Interviewer: What surface of the target does the binder cover?

Designer: A patch of loops and strands, with aromatic side chains bordered by charged ones, on a lipocalin-like domain-containing protein from Ignavibacteria. The binder is a nanobody. All structures and binding verdicts here are computed, not measured.

Interviewer: Here are the sequences, numbered sequentially rather than by an antibody scheme.

Target: MNCFNSYFFLFLIFIAGNITAQSESSFNANFDLSRVEGVWIIDLRPTPDSEPYLKEFVIENIEGNSFSGIFYDTDFENGSFNLSWDKLYFAFTTKDASNTYFHSGYVEEEIMYGISFSPERSFTAPWRGKKND

Starting nanobody: EVQLVESGGGLVQPGGSLRLSCVGSGRLSDVFENGWYRQAPGQEPEFLARIFYDGIIDYADSVKGRFTISRDLAKSTVYLQMDYLKPEDTAVYYCNAALPWGFGDAWGQGTQVTVSS

Mutations are always in the binder. Is A98K, in CDR3, predicted to improve binding?

Designer: No, it is a predicted regression. A98 has no lasting target contact, and with lysine there the complex cannot be placed reliably, so contacts offer no explanation. The starting design remains the running best.

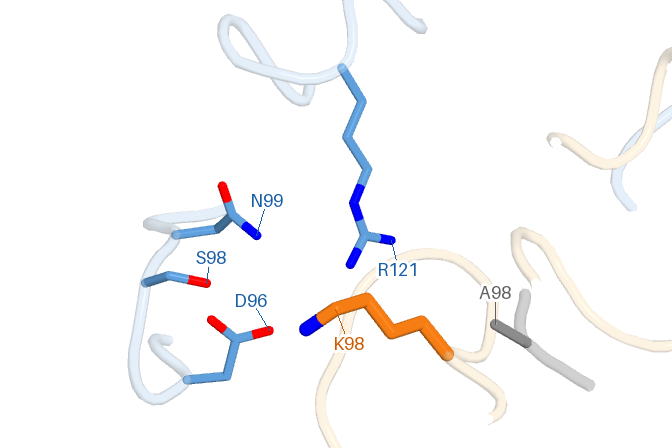
A98K near target D96, S98, N99 and R121, with the old side chain gray, the new one orange and target residues blue. The close-ups each come from a single predicted structure, whose polar contacts are dashed; the text counts only contacts that most of the models share.

Interviewer: Do F52L and L99H together sacrifice binding strength?

Designer: No, predicted strength improves, and both carry forward. Position 52, in CDR2, has no regular target contact either way. In CDR3, L99 lies against target Y53 and Y72, while histidine keeps Y53 and hydrogen-bonds to the target's L44 backbone. That polar anchor may help, though neither mutation is tested alone.

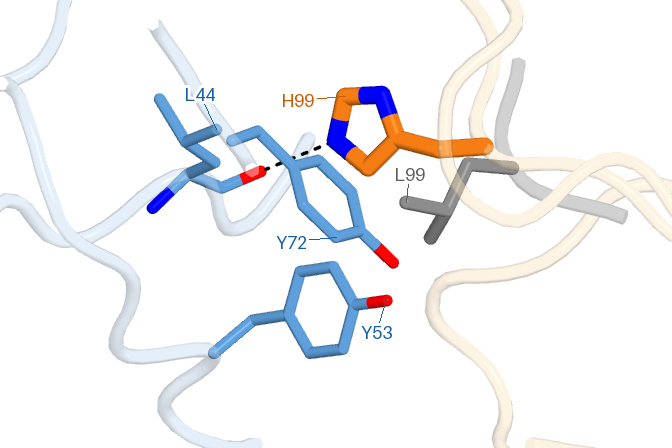
L99H with target L44, Y53 and Y72.

Interviewer: Would F32T, in CDR1, help or hurt?

Designer: Hurt, and badly, in the prediction. F32 rests against target Y53, and threonine loses that contact. It is probably too short to replace the meeting of aromatic rings.

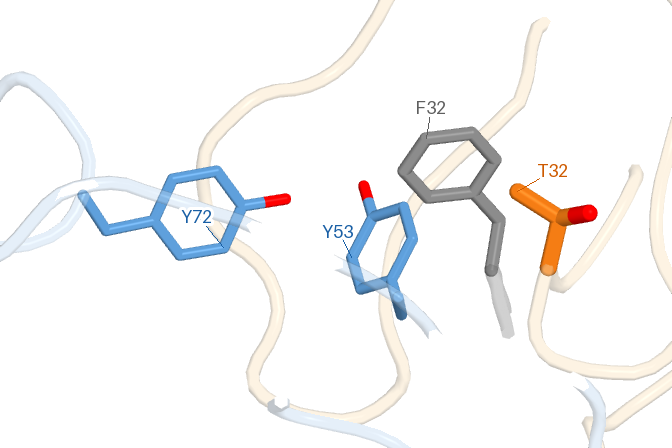
F32T with target Y53 and Y72.

Interviewer: Say what D30H with W101Y does to the interaction.

Designer: The pair is predicted to loosen it. In CDR1, histidine touches target E51 without aspartate's charge repulsion, but binder S29 loses its hydrogen bond to E51. In CDR3, tyrosine keeps tryptophan's contacts with target Y101, S116 and F123, gives up W127, reaches F117 and S118, and hydrogen-bonds to the S116 and A125 backbones. Those additions do not rescue the design, and either mutation could be responsible.

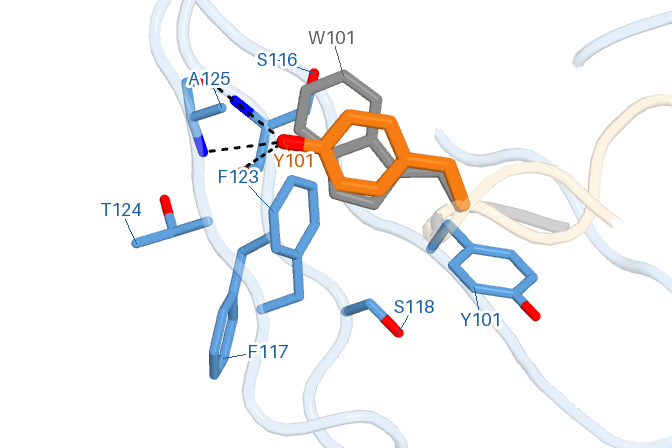
W101Y with target Y101, S116, F117, S118, F123, T124 and A125.

Interviewer: Would R27H, H99V and F103Y make the binder better?

Designer: Probably not; the prediction looks worse. In CDR1, R27's salt bridge to target E51 becomes a hydrogen bond. Valine at 99 meets target Y53 and Y72 but loses the bond to L44. In CDR3, F103 sits among target L44, F71, Y72 and H103, whereas tyrosine lies against D96 instead. Any of these losses could matter.

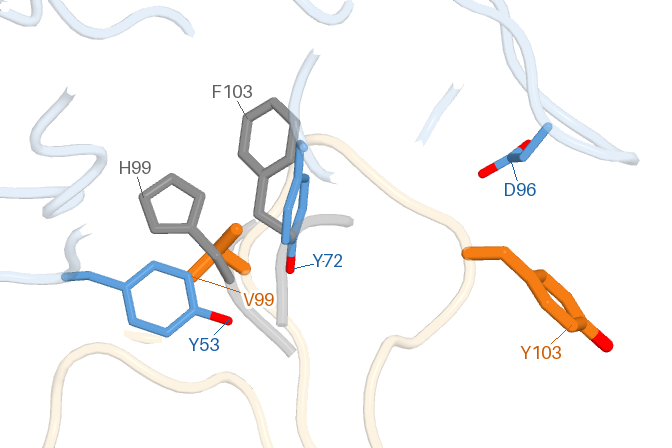
F103Y and H99V with target Y53, Y72 and D96, the old binder laid onto the new pose.

Interviewer: What is your best estimate of whether W101L strengthens, weakens or preserves binding?

Designer: Strengthens, by this estimate, so it joins the running best. Leucine keeps target Y101, S116 and F123 while letting go of A125 and W127. I infer that a compact hydrophobic side chain fits more comfortably here than tryptophan's broad ring system, despite touching less.

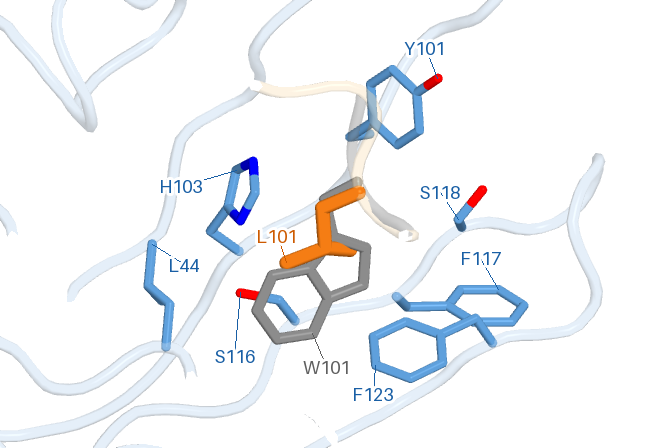
W101L with target L44, Y101, H103, S116, F117, S118 and F123.

Interviewer: Is L101N an improvement?

Designer: No, it is a large predicted regression. Leucine's contacts with target Y101, S116 and F123 give way to a model with no dependable binding position. Asparagine is about the same size but polar, which suggests that this spot needs hydrophobic character.

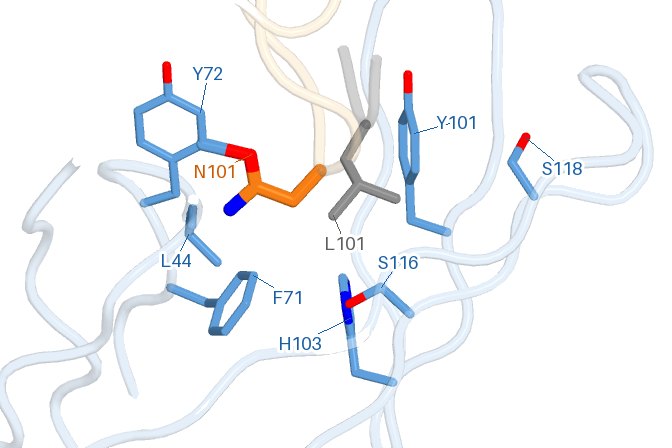
L101N with target L44, F71, Y72, Y101, H103, S116 and S118.

Interviewer: On the current running best, does A98K sacrifice binding strength?

Designer: No, predicted strength is about preserved, and the mutation is not kept. Where alanine makes no regular contact, lysine forms a salt bridge with target D96 but also presses against the positive R121. Attraction and repulsion may cancel. The earlier result differs, so the surrounding sequence matters.

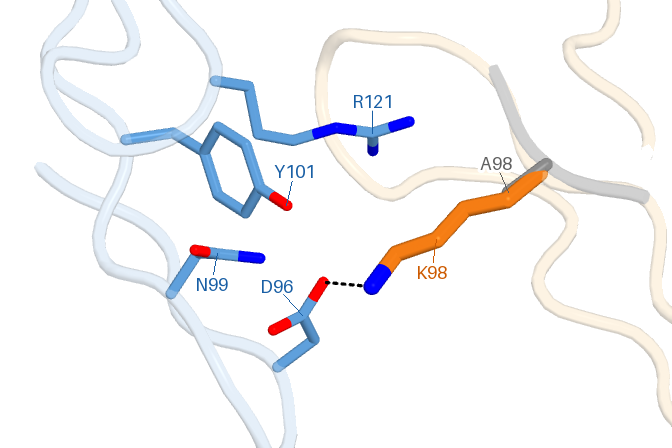
A98K with target D96, N99, Y101 and R121.

Interviewer: Would Y53N, in the binder's CDR2, help or hurt?

Designer: It is predicted to hurt severely. The tyrosine spans target P46, T47 and F123, while asparagine reaches only F123. Binder D30 also loses its bond to the target's E51 backbone, and L101 parts from target Y101. The ring seems to help seat the neighboring loops too.

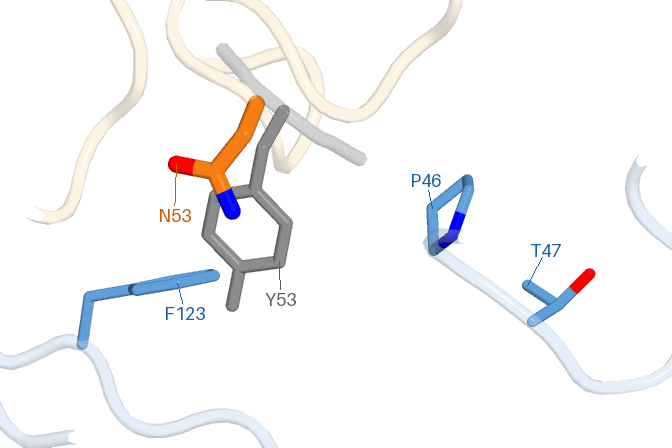
Y53N with target P46, T47 and F123.

Interviewer: What do D30R, A98K and L101F do to the interaction?

Designer: They loosen it, in the model. Arginine trades D30's contacts with target S50 and E51 for a hydrogen bond to the D49 backbone. K98 again sits by target D96 and R121. Phenylalanine at 101 keeps target S116 and F123, gaining A125 but losing Y101. Since A98K alone is neutral on this background, I suspect the other mutations, without being able to separate them.

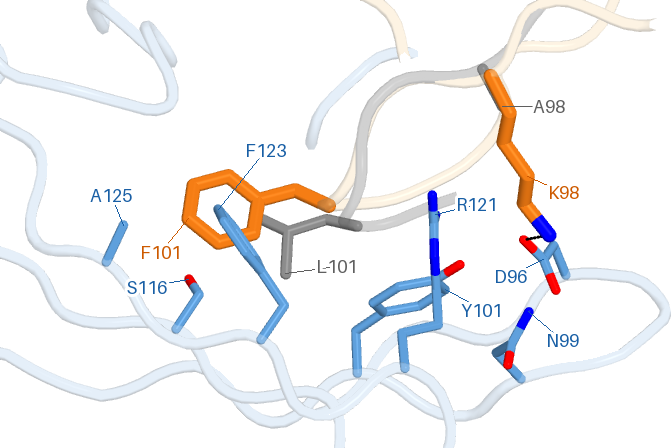
L101F and A98K with target D96, N99, Y101, S116, R121, F123 and A125.

Interviewer: Would L101F, F103K and G104E, all in CDR3, make the binder better?

Designer: Probably not; they are predicted to be worse. The pose shifts, and F101 spreads onto target L44, F71, Y72 and H103, which F103 previously covers. K103 lies along target Y72 and D73 and hydrogen-bonds to T74. G104 only grazes target Y72, while glutamate bonds to Y53 and pairs with K55, close to the negative D73. Binder V31 leaves target P46 and Y53, so the rearrangement may cost more than it gains.

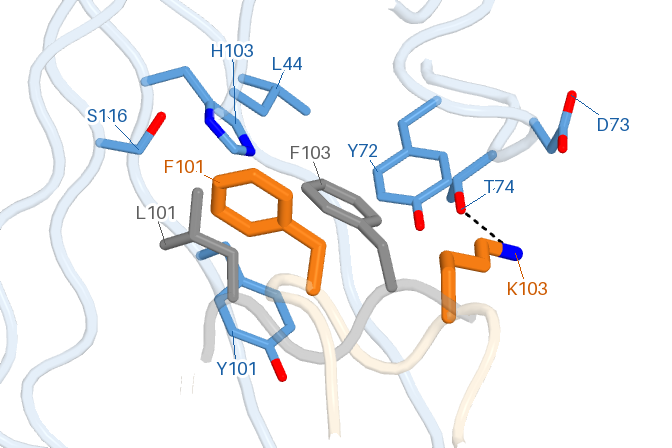
L101F and F103K with target L44, Y72, D73, T74, Y101, H103 and S116.

Interviewer: By your estimate, does H99G strengthen, weaken or preserve binding?

Designer: It weakens predicted binding greatly. Histidine's bond to target L44 and its side-chain contact with Y53 give way to backbone hydrogen bonds with Y53 and Y72. The pose moves, pulling binder V31 off target P46, F32 off Y53 and F103 off L44. Glycine likely leaves a gap and a floppier loop.

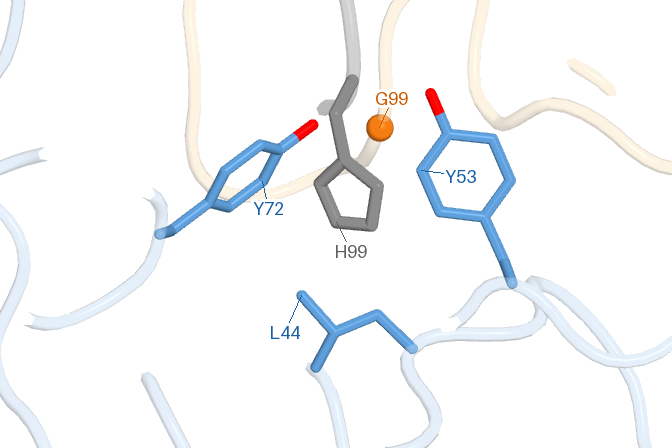
H99G with target L44, Y53 and Y72.

Interviewer: Do N34T, F103K and G104E represent an improvement?

Designer: Yes, a predicted improvement, and all three carry forward. Position 34, in CDR1, stays off the target. K103 retains only target Y72 from phenylalanine's contacts, but E104 now lies against target D96 and A97, with hydrogen bonds involving backbone atoms. Binder H99 settles against target L44 and Y72, and D105 replaces binder E33 as the salt-bridge partner of target R121, though L101 leaves target Y101.

Interviewer: Why do F103K and G104E fare differently this time?

Designer: They now come with L101 and T34 instead of F101 and N34. Either difference could let CDR3 settle another way, so no single mutation earns the credit.

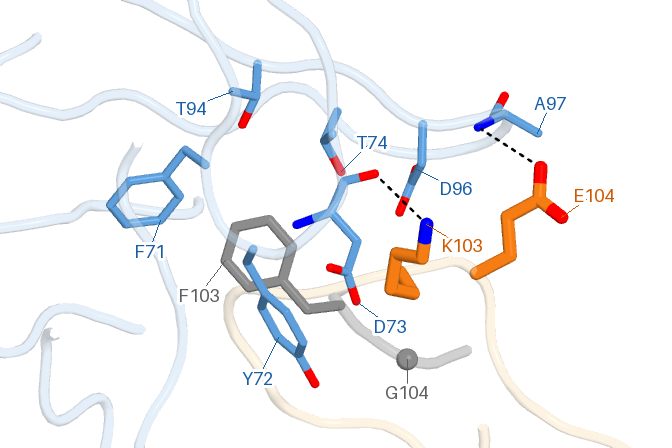
F103K and G104E with target F71, Y72, D73, T74, T94, D96 and A97.

Interviewer: Does L101I sacrifice binding strength?

Designer: Yes, predicted strength is sacrificed. Isoleucine keeps leucine's contacts with target S116 and F123 and adds F117 and S118, while binder H99 gains a backbone bond to target R121. The contacts do not explain the decline. Branching nearer the backbone may suit this loop less well.

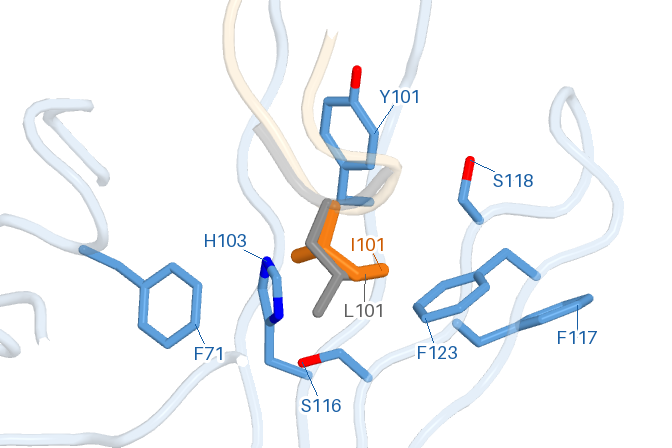
L101I with target F71, Y101, H103, S116, F117, S118 and F123.

Interviewer: Would Y53W with A98E help or hurt?

Designer: Hurt, the prediction says. Tryptophan keeps target T47 and F123 but loses P46. E98 forms a salt bridge with target R121, which alanine only brushes, yet binder D105 loses its own bridge there. Binder E104 also leaves target A97 for Y53 and K55. The new charge pair seems to displace an existing one, though the larger ring could also be at fault.

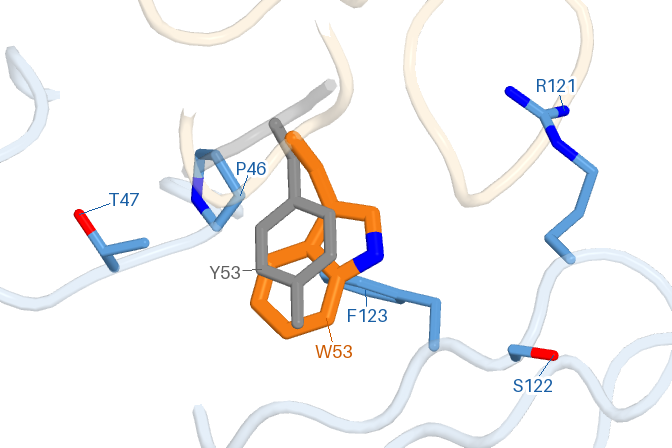
Y53W with target P46, T47, R121, S122 and F123.

Interviewer: Say what D30T and D105Y do to the interaction.

Designer: They loosen the modelled interaction. D30 lies against target S50 and bonds to the E51 backbone, whereas threonine only skims that loop, although binder S29 picks up E51. In CDR3, tyrosine at 105 gives up the salt bridge to target R121 and finds no regular partner. Binder E104 loses target A97 as well. Losing either aspartate could explain the result.

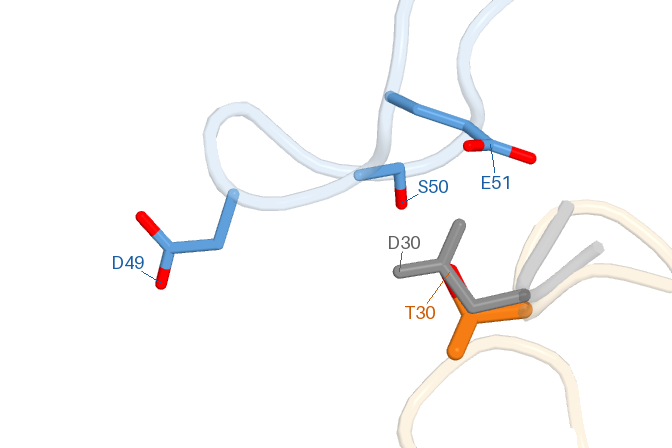
D30T with target D49, S50 and E51.

Interviewer: Would Y53F make the binder better?

Designer: Probably not; it is predicted to be worse. Phenylalanine touches the same target residues as tyrosine, P46, T47 and F123, and binder S29 gains a hydrogen bond to target E51. The missing hydroxyl appears to matter, but the contacts do not show why.

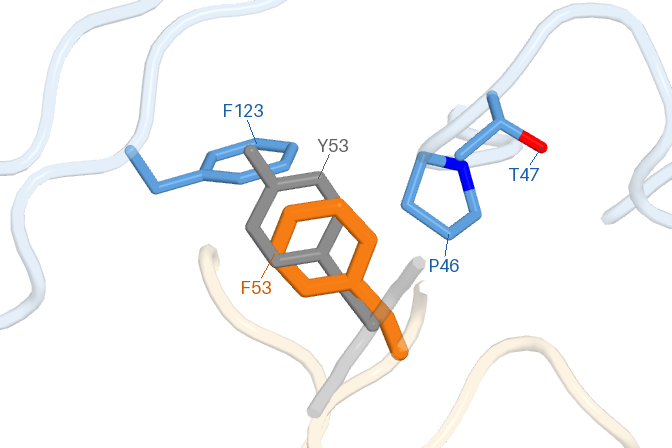
Y53F with target P46, T47 and F123.

Interviewer: Which design is best overall?

Designer: The one carrying N34T, F52L, L99H, W101L, F103K and G104E. Its modelled interface is confident, and it is predicted to bind far better than the start.

Final nanobody: EVQLVESGGGLVQPGGSLRLSCVGSGRLSDVFETGWYRQAPGQEPEFLARILYDGIIDYADSVKGRFTISRDLAKSTVYLQMDYLKPEDTAVYYCNAAHPLGKEDAWGQGTQVTVSS

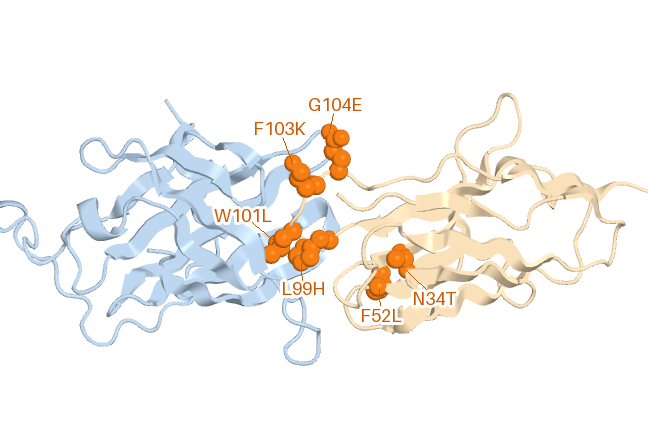
The whole final complex, with the target pale blue, the binder pale orange and side chains that differ from the start as orange spheres.

Interviewer: What does this target want from a binder?

Designer: The predictions favor a hydrophobic center: binder V31 and an aromatic F32 against target Y53, tyrosine at binder 53 across target P46, T47 and F123, and P100 and L101 against F123. They also favor a side chain at 99 that fills the space by target L44, Y53 and Y72, with histidine adding a hydrogen bond.

Around that center, the preferred design is polar. Binder R27 and D30 hold the target's S50 and E51 loop, K103 lies along target Y72, E104 meets D96 and A97, and D105 pairs with R121. These positions are only changed in combinations, so their individual value is less certain.

The predictions argue against shrinking binder 32, 53 or 99 to small side chains, putting a polar one at 101, or assuming that near matches such as Y53F and L101I are harmless. Added charge at 98 brings no predicted gain, and a new contact is best judged alongside whatever it displaces.